# Antibody substitutions at a helical surface of arginine decarboxylase

The surface covered by the binder was a mostly helical patch, edged by loops, on arginine decarboxylase from Enterobacteriaceae. The binder was an antibody Fv with heavy and light variable domains. Nothing here was made or assayed, and all structures and outcomes are computed predictions.

Target sequence, possibly a single domain of the enzyme: MIESLIHSGEPLGLEAGSKAELMAVLAHAGMTRSVIVCNGYKDREYIRLALIGEKMGHKVYLVIEKMSEIAIVLDEAERLNVVPRLGVRARLASQGSG

Starting Fv: VH: EVQLVESGGGLVQPGGSLRLSCATSGYTFDDYKMHWMRQAPGKGLEWVAGIVTDGGTTSYADSVKGRFTISVDKSKNTLYLQMNSLRAEDTAVYYCAREDTLYDDGAPIGFAVWGQGTLVTVSS VL: DIQMTQSPSSLSASVGDRVTITCRASQDIFDVLNWYQQKPGKAPKLLIYYADNLQSGVPSRFSGSGSGTDYTLTISSLQPEDFATYYCQQRLQKPWTFGAGTKVEIK

Modelled complex:
Amino acid sequence: MIESLIHSGEPLGLEAGSKAELMAVLAHAGMTRSVIVCNGYKDREYIRLALIGEKMGHKVYLVIEKMSEIAIVLDEAERLNVVPRLGVRARLASQGSG
Amino acid sequence: EVQLVESGGGLVQPGGSLRLSCATSGYTFDDYKMHWMRQAPGKGLEWVAGIVTDGGTTSYADSVKGRFTISVDKSKNTLYLQMNSLRAEDTAVYYCAREDTLYDDGAPIGFAVWGQGTLVTVSS
Amino acid sequence: DIQMTQSPSSLSASVGDRVTITCRASQDIFDVLNWYQQKPGKAPKLLIYYADNLQSGVPSRFSGSGSGTDYTLTISSLQPEDFATYYCQQRLQKPWTFGAGTKVEIK
Repeated sequence: MIESLIHSGEPLGLEAGSKAELMAVLAHAGMTRSVIVCNGYKDREYIRLALIGEKMGHKVYLVIEKMSEIAIVLDEAERLNVVPRLGVRARLASQGSG
Repeated sequence: EVQLVESGGGLVQPGGSLRLSCATSGYTFDDYKMHWMRQAPGKGLEWVAGIVTDGGTTSYADSVKGRFTISVDKSKNTLYLQMNSLRAEDTAVYYCAREDTLYDDGAPIGFAVWGQGTLVTVSS
Repeated sequence: DIQMTQSPSSLSASVGDRVTITCRASQDIFDVLNWYQQKPGKAPKLLIYYADNLQSGVPSRFSGSGSGTDYTLTISSLQPEDFATYYCQQRLQKPWTFGAGTKVEIK
């Protein structure tokens, strides 16, 4: 099952903008169950690391930057037997940007 | 040169069993997920089951859960569908299909390679 | 499950006509939608993936568009080989559901 997440400005927890940042975030969080938000362009390796974080017990949200990322997330989630968490950026009614 | 060839269809009574095979060639079997689709005569397409060929994760449509089992034999590059407790509504042409990917990033794109299909008729 | 509502169920058209076929999902599918063509007695042929990307070898008269819940397949100038049944399919979540099909017939 796939979860969708839209937020209007509340911090969700730890944030990563790259695979390297996600490695640092996972090392920092250790075994403490954390909410982790993954931003930035995502290749397969970044997506796989995020889903390993989910398998470790974190709540890891993959913020979609382009539609091809969705297909890779679904593929890797099935291979790892985890339920992925997809996020979209909130948009303000006053034409803010996300 | 990629080929998928289904076999094992036929006429069976309600409550009976059949095993479908899909022989594959022309590619590295373990690199791709494999699926069964079906199409009842004069009707639309339905996804039936899927398998991650390396790792064995399986999935099923609700209409076949508990009755059908998807499996692979990697040494033979062959996909199977074991169909038990068959019902009249299972009458269809069954297709095997490979879940294909984009060349550059490996993203799955859907079903570009299909077999020719095998007919299963469930009738008393 | 995600329901796919495809319309029309059939249409009649002449060679050279512009044909549009629509598909509506019961929830946002984030462009994870494919279009297939099927001729009688044949396996389906993939035309379009991710809503608007042409599969290799598919003529440019085919195009896809849409987002969210509403998607469209367009054939800009219908050719004799295009008389077939067309299906959409969502691939966001299993079960991967197809539309009921649109049969394009010669007028």

Residues are numbered sequentially along each chain. The patch mixed the target's hydrophobic M67, I70, A71, I72 and L74 with acidic D43, D75 and E78, basic R44, K66 and R79, and polar S68 and N81. The starting design, which could not be placed reliably on the target, served as the first lead.

## 1. Heavy K33N

Heavy K33 in CDR-H1, whose contacts were still uncertain, became a shorter, neutral asparagine. The variant underperformed the starting design in silico and was dropped. Its pose was also unreliable, so no particular interaction could explain the loss.

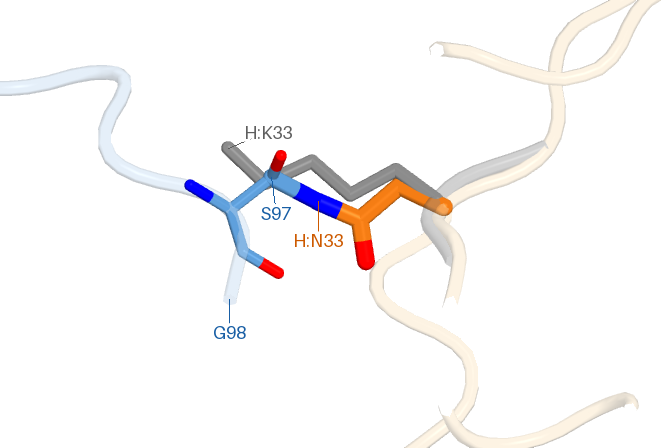
Heavy K33N is shown near the target's S97 and G98, with the old binder laid onto the new pose, the old side chain gray, the new one orange and target residues blue. Dashes in these pictures mark polar contacts in a single prediction; the text counts only contacts that most of the models share.

## 2. Heavy A107P

Proline replaced heavy A107 in CDR-H3, another residue without dependable contacts. Predicted affinity decreased, and the starting design remained the current lead. The binding geometry stayed unresolved. Proline restricts the backbone and may have constrained the loop unfavorably.

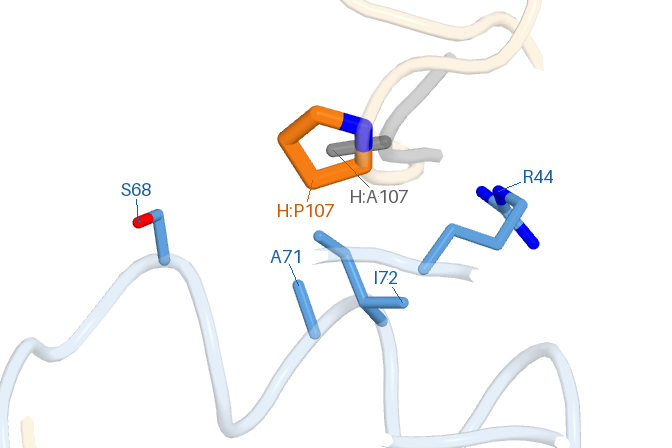
Heavy A107P is shown with the target's R44, S68, A71 and I72.

## 3. Heavy E99Q

This substitution turned the acid of heavy E99 in CDR-H3, which had no assignable partner, into an amide of similar size. The modelled interface improved, and the variant became the current lead. Heavy Q99 formed a hydrogen bond with the target's D75. Glutamate would probably have repelled that aspartate, whereas glutamine could donate a hydrogen bond to it.

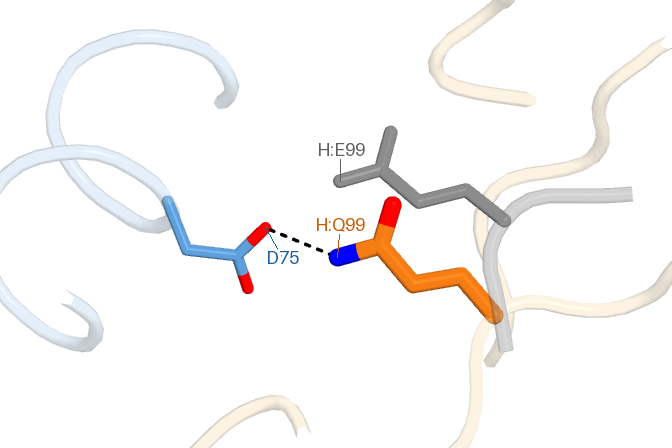
Heavy E99Q is shown with the target's D75.

## 4. Heavy T101F

Heavy T101 in CDR-H3 made no consistent contact with the target and was exchanged for phenylalanine. The substitution was predicted to stabilize the complex and was carried forward. The new ring lay against the target's R44. Arginine offers an aliphatic stem and a flat cationic head, both good partners for an aromatic ring, and threonine was probably too short to reach them.

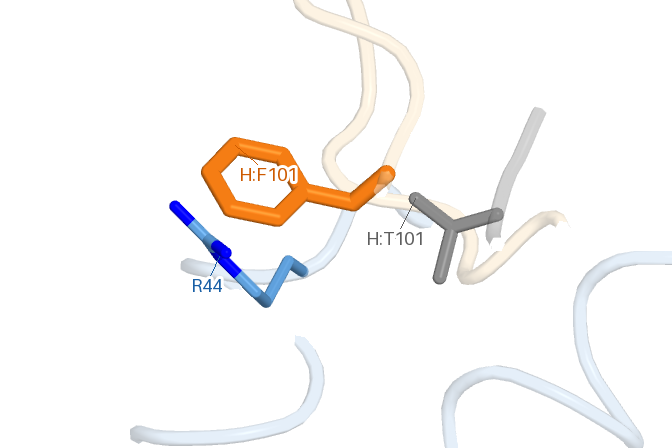
Heavy T101F is shown with the target's R44.

## 5. Heavy T57R + light V32I

Heavy T57 in CDR-H2 only grazed the target's E78, while light V32 in CDR-L1 rested against the target's A71. With arginine and isoleucine in their places, predicted affinity increased, and both were kept.

Heavy R57 reached the target's N81, and light I32 covered the target's I70 as well as A71. The longer side chains plausibly buried more surface, with isoleucine well matched to the hydrophobic part of the helix. Neither was tried alone, so the gain could be credited only to the pair.

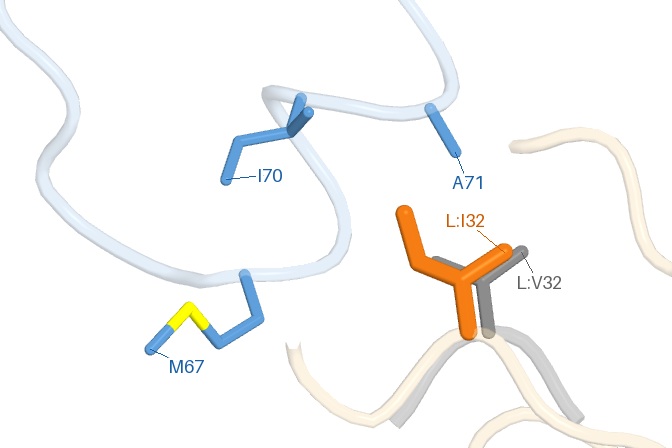
Light V32I is shown with the target's M67, I70 and A71.

## 6. Light F30Y + light Y50F

Light F30 in CDR-L1, which sat against the target's M67 and I70, gained a hydroxyl. Light Y50 in CDR-L2, which covered the target's S68 and A71, lost one. The variant performed about as well as the current lead in silico and was not adopted. Both rings kept their partners, suggesting that the hydroxyls mattered little, although opposing effects could have cancelled.

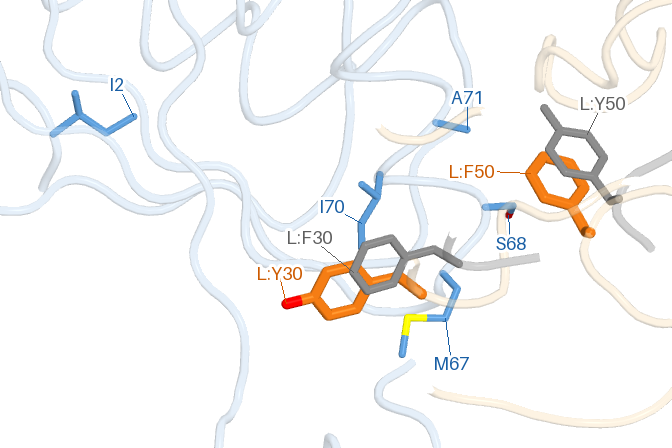
Light F30Y + Y50F is shown with the target's I2, M67, S68, I70 and A71.

## 7. Light F30Y

Here light F30, in contact with the target's M67 and I70, became tyrosine on its own. Predicted affinity was essentially unchanged, and phenylalanine stayed. Tyrosine touched the same hydrophobic residues and added no hydrogen bond. This made cancellation in the previous trial less likely and suggested that light Y50F was also close to neutral.

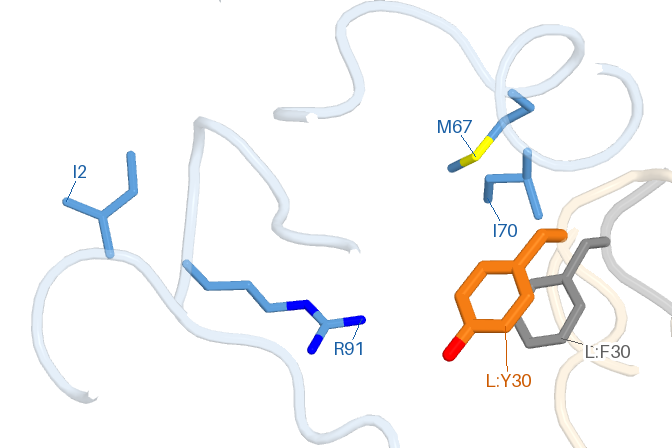
Light F30Y is shown with the target's I2, M67, I70 and R91.

## 8. Heavy A112V

Heavy A112 in CDR-H3, which had no lasting target contact, was enlarged to valine. The modelled interface neither improved nor deteriorated appreciably, so the current lead stood. Valine also stayed clear of the target, apparently leaving its extra hydrophobic surface with nothing there to cover.

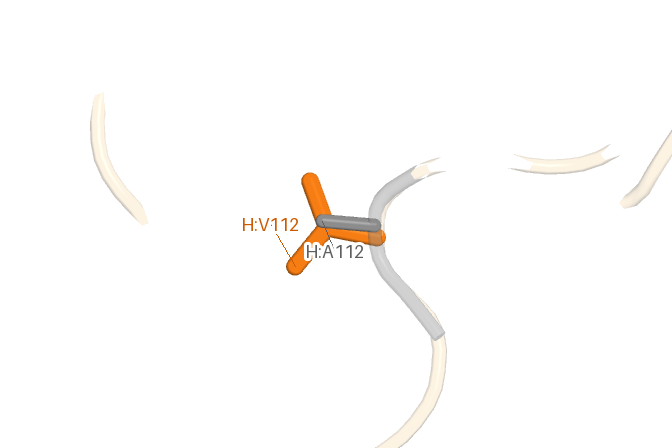
Heavy A112V is shown with no target residue close enough to be drawn.

## 9. Heavy K33E + heavy F101L

In the current lead, heavy K33 formed salt bridges with the target's D75 and E78 and a hydrogen bond to the D75 backbone. It also lay against D75 and the target's like-charged R79. Heavy F101 leaned on the target's R44. Changing them to glutamate and leucine was predicted to destabilize the complex severely, and the pair was discarded.

Heavy E33 formed a salt bridge with R79 but brought negative charge close to D75, while heavy L101 only brushed R44. Heavy Q99 and P108 lost their contacts with D75, and heavy V52 lost the target's E78. New contacts, from heavy D105 to the target's I72, the heavy G106 backbone to R44 and light L92 to the target's L74, did not compensate. Charge reversal beside the acidic residues was a plausible cause, but it could not be separated from the loss of the ring.

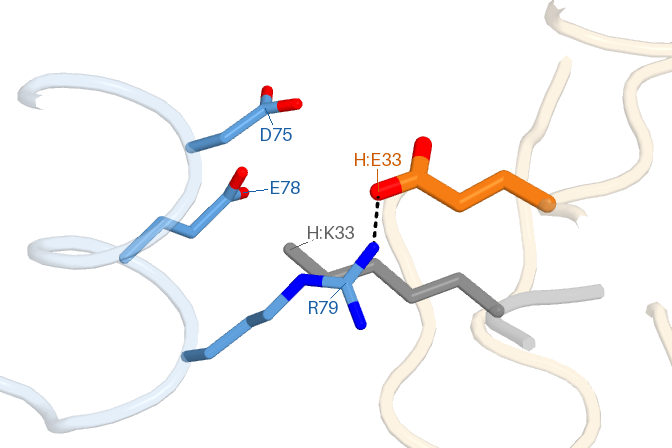
Heavy K33E is shown with the target's D75, E78 and R79.

## 10. Heavy G106S

Serine replaced heavy G106, a CDR-H3 residue in faint contact with the target's R44 and I72. This design underperformed in silico, and glycine was retained. Heavy S106 pressed against R44 and no longer touched I72. The contacts did not clearly explain the decline, though the loop may have needed glycine's backbone freedom.

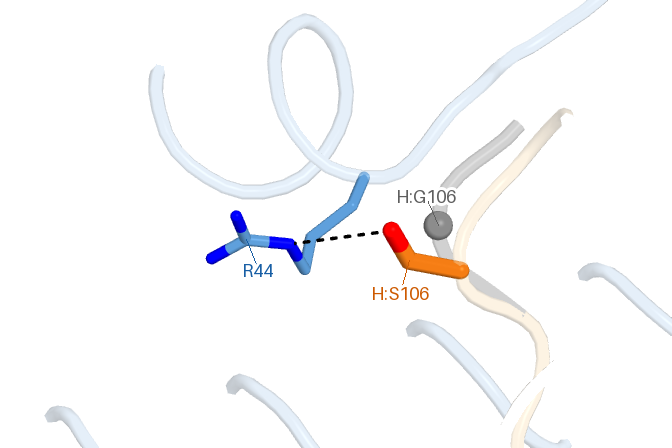
Heavy G106S is shown with the target's R44.

## 11. Light Y50A

Light Y50, whose ring covered the target's S68 and A71, was cut back to alanine. Predicted affinity decreased sharply, and the current lead was unchanged. Light A50 made no stable target contact. Heavy D105 also lost its salt bridge with the target's K66, while the heavy D31 backbone gained a hydrogen bond to the target's R79. Since phenylalanine had been tolerated at light 50, the ring probably supplied the important packing over these small helix residues.

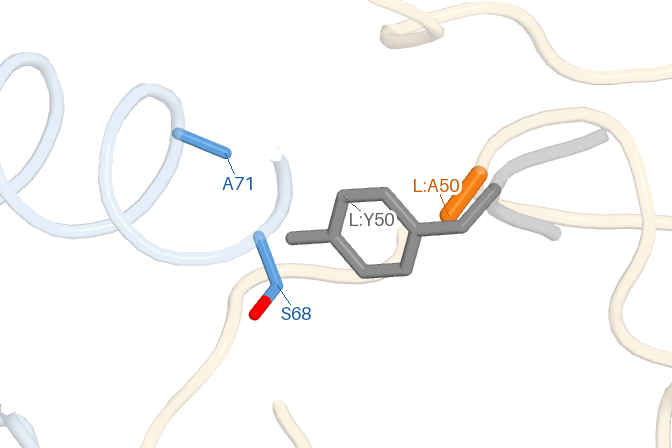
Light Y50A is shown with the target's S68 and A71.

## 12. Heavy A107L

Heavy A107, nestled against the target's I72 in the current lead, was enlarged to leucine. The modelled interface deteriorated greatly, and alanine stayed.

Leucine touched the target's S68 as well as I72, and light Y50 gained a hydrogen bond to the target's M67 backbone. However, heavy K33 lost its packing against the target's D75, and the bridge from heavy D105 to the target's K66 broke. The extra bulk probably displaced neighboring contacts. Together with the earlier proline result, this suggested a need for a small residue with an unrestricted backbone.

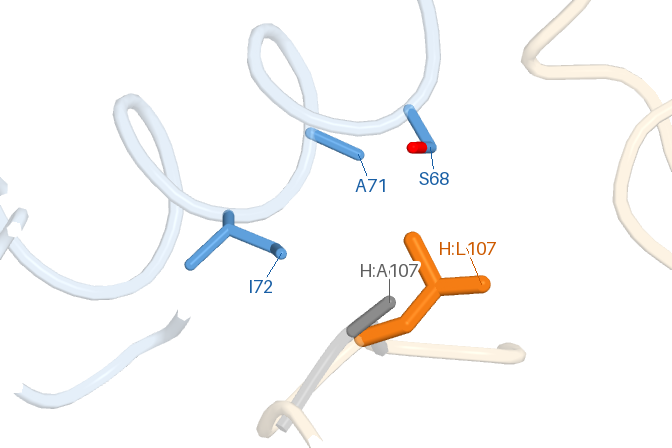
Heavy A107L is shown with the target's S68, A71 and I72.

## 13. Heavy F101Y

A hydroxyl was added to heavy F101, the ring beside the target's R44. The complex was predicted to be about as stable as before, and phenylalanine was kept. Heavy Y101 lay against the target's D75 instead of R44 and hydrogen-bonded to D75 and the target's R79. Meanwhile, heavy Q99 lost its own bond to D75. The new interactions seemed to replace old ones without a net gain.

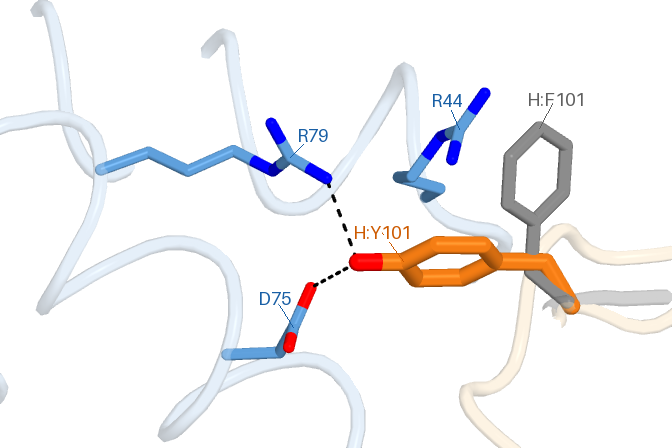
Heavy F101Y is shown with the target's R44, D75 and R79.

## 14. Heavy K33Y

Tyrosine replaced only heavy K33, the salt-bridge partner of the target's D75 and E78. In silico, the variant underperformed by a wide margin and was set aside.

Heavy Y33 still touched D75 and hydrogen-bonded to the target's R79, and the heavy G106 backbone gained a hydrogen bond to the target's R44. The salt bridges and the bond to the D75 backbone were gone. Every variant lacking this lysine had fared worse, consistent with a need for its positive charge and reach despite the nearby R79.

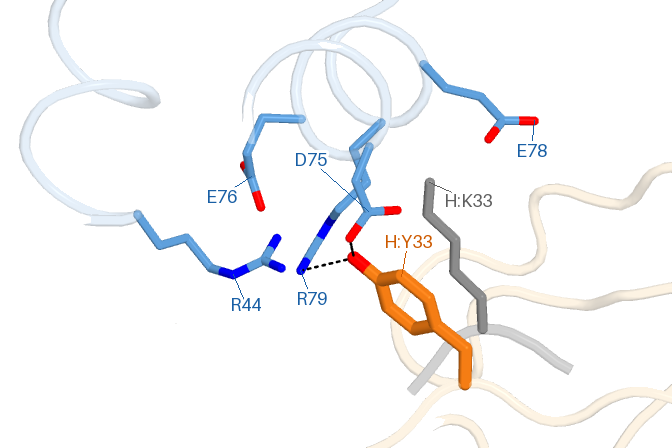
Heavy K33Y is shown with the target's R44, D75, E76, E78 and R79.

## 15. Heavy Q99M

Heavy Q99, hydrogen-bonded to the target's D75, became methionine, which is similar in length but nonpolar. The change was predicted to destabilize the complex and was not kept. Heavy M99 had no persistent target contact. Since glutamine outperformed both glutamate and methionine in silico, its benefit probably came from donating a hydrogen bond as well as avoiding negative charge.

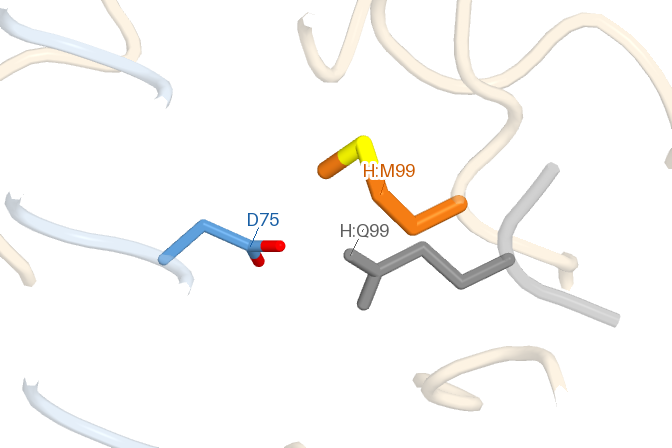
Heavy Q99M is shown with the target's D75.

## 16. Heavy D105N

Heavy D105 in CDR-H3 touched the target's D43, shared a backbone-to-backbone hydrogen bond with its R44 and formed a salt bridge with its K66. With asparagine there, predicted affinity decreased, and the current lead stood. Heavy N105 preserved the D43 contact and the backbone bond but lost the salt bridge, pointing to the negative charge as the useful feature.

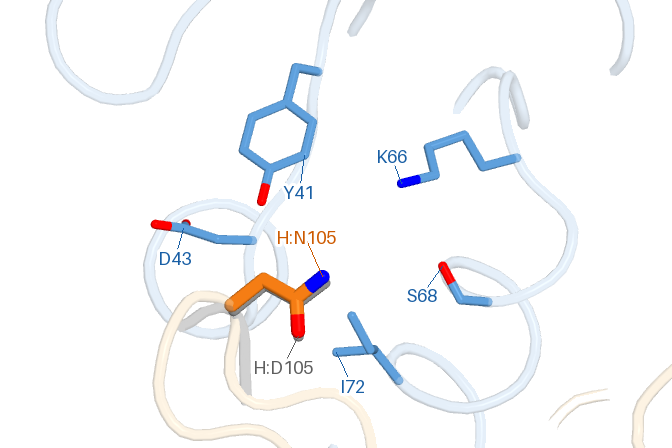
Heavy D105N is shown with the target's Y41, D43, K66, S68 and I72.

## The overall best design

The best design came from trial 5 and carried heavy T57R + E99Q + T101F and light V32I. It far outperformed the starting design in silico, and its interface was predicted with confidence.

Final Fv: VH: EVQLVESGGGLVQPGGSLRLSCATSGYTFDDYKMHWMRQAPGKGLEWVAGIVTDGGRTSYADSVKGRFTISVDKSKNTLYLQMNSLRAEDTAVYYCARQDFLYDDGAPIGFAVWGQGTLVTVSS VL: DIQMTQSPSSLSASVGDRVTITCRASQDIFDILNWYQQKPGKAPKLLIYYADNLQSGVPSRFSGSGSGTDYTLTISSLQPEDFATYYCQQRLQKPWTFGAGTKVEIK

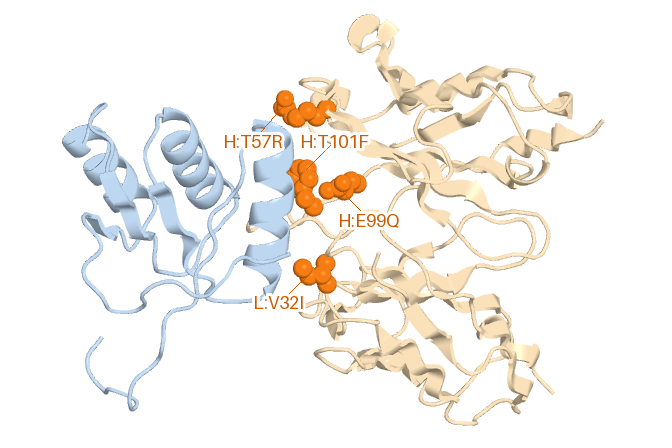
The whole final complex is shown with the target pale blue, the binder pale orange and the side chains that differ from the start as orange spheres.

## What the predictions favored

The target's D75 and E78 anchored the polar side of the modelled interface. They favored lysine at heavy 33 and a neutral hydrogen-bond donor at heavy 99, with light K94 also bridging to E78. The target's K66 favored an acid at heavy 105, and heavy 101 suited an aromatic ring, whether phenylalanine beside the target's R44 or tyrosine beside D75.

Along the target's M67, S68, I70, A71 and I72, the predictions favored close packing. Light 30 accepted phenylalanine or tyrosine, light 50 appeared to need a ring, and heavy A107 and P108 fitted against the helix. Light I32 on this face and heavy R57 at the target's N81 were supported only as a pair.

The predictions argued against placing acids near the target's D75, neutralizing heavy K33 or D105, removing the ring at light 50, and enlarging or stiffening heavy G106 and A107. Added hydroxyls and bulk away from the target brought no computed gain, and new contacts did not help when they displaced established ones.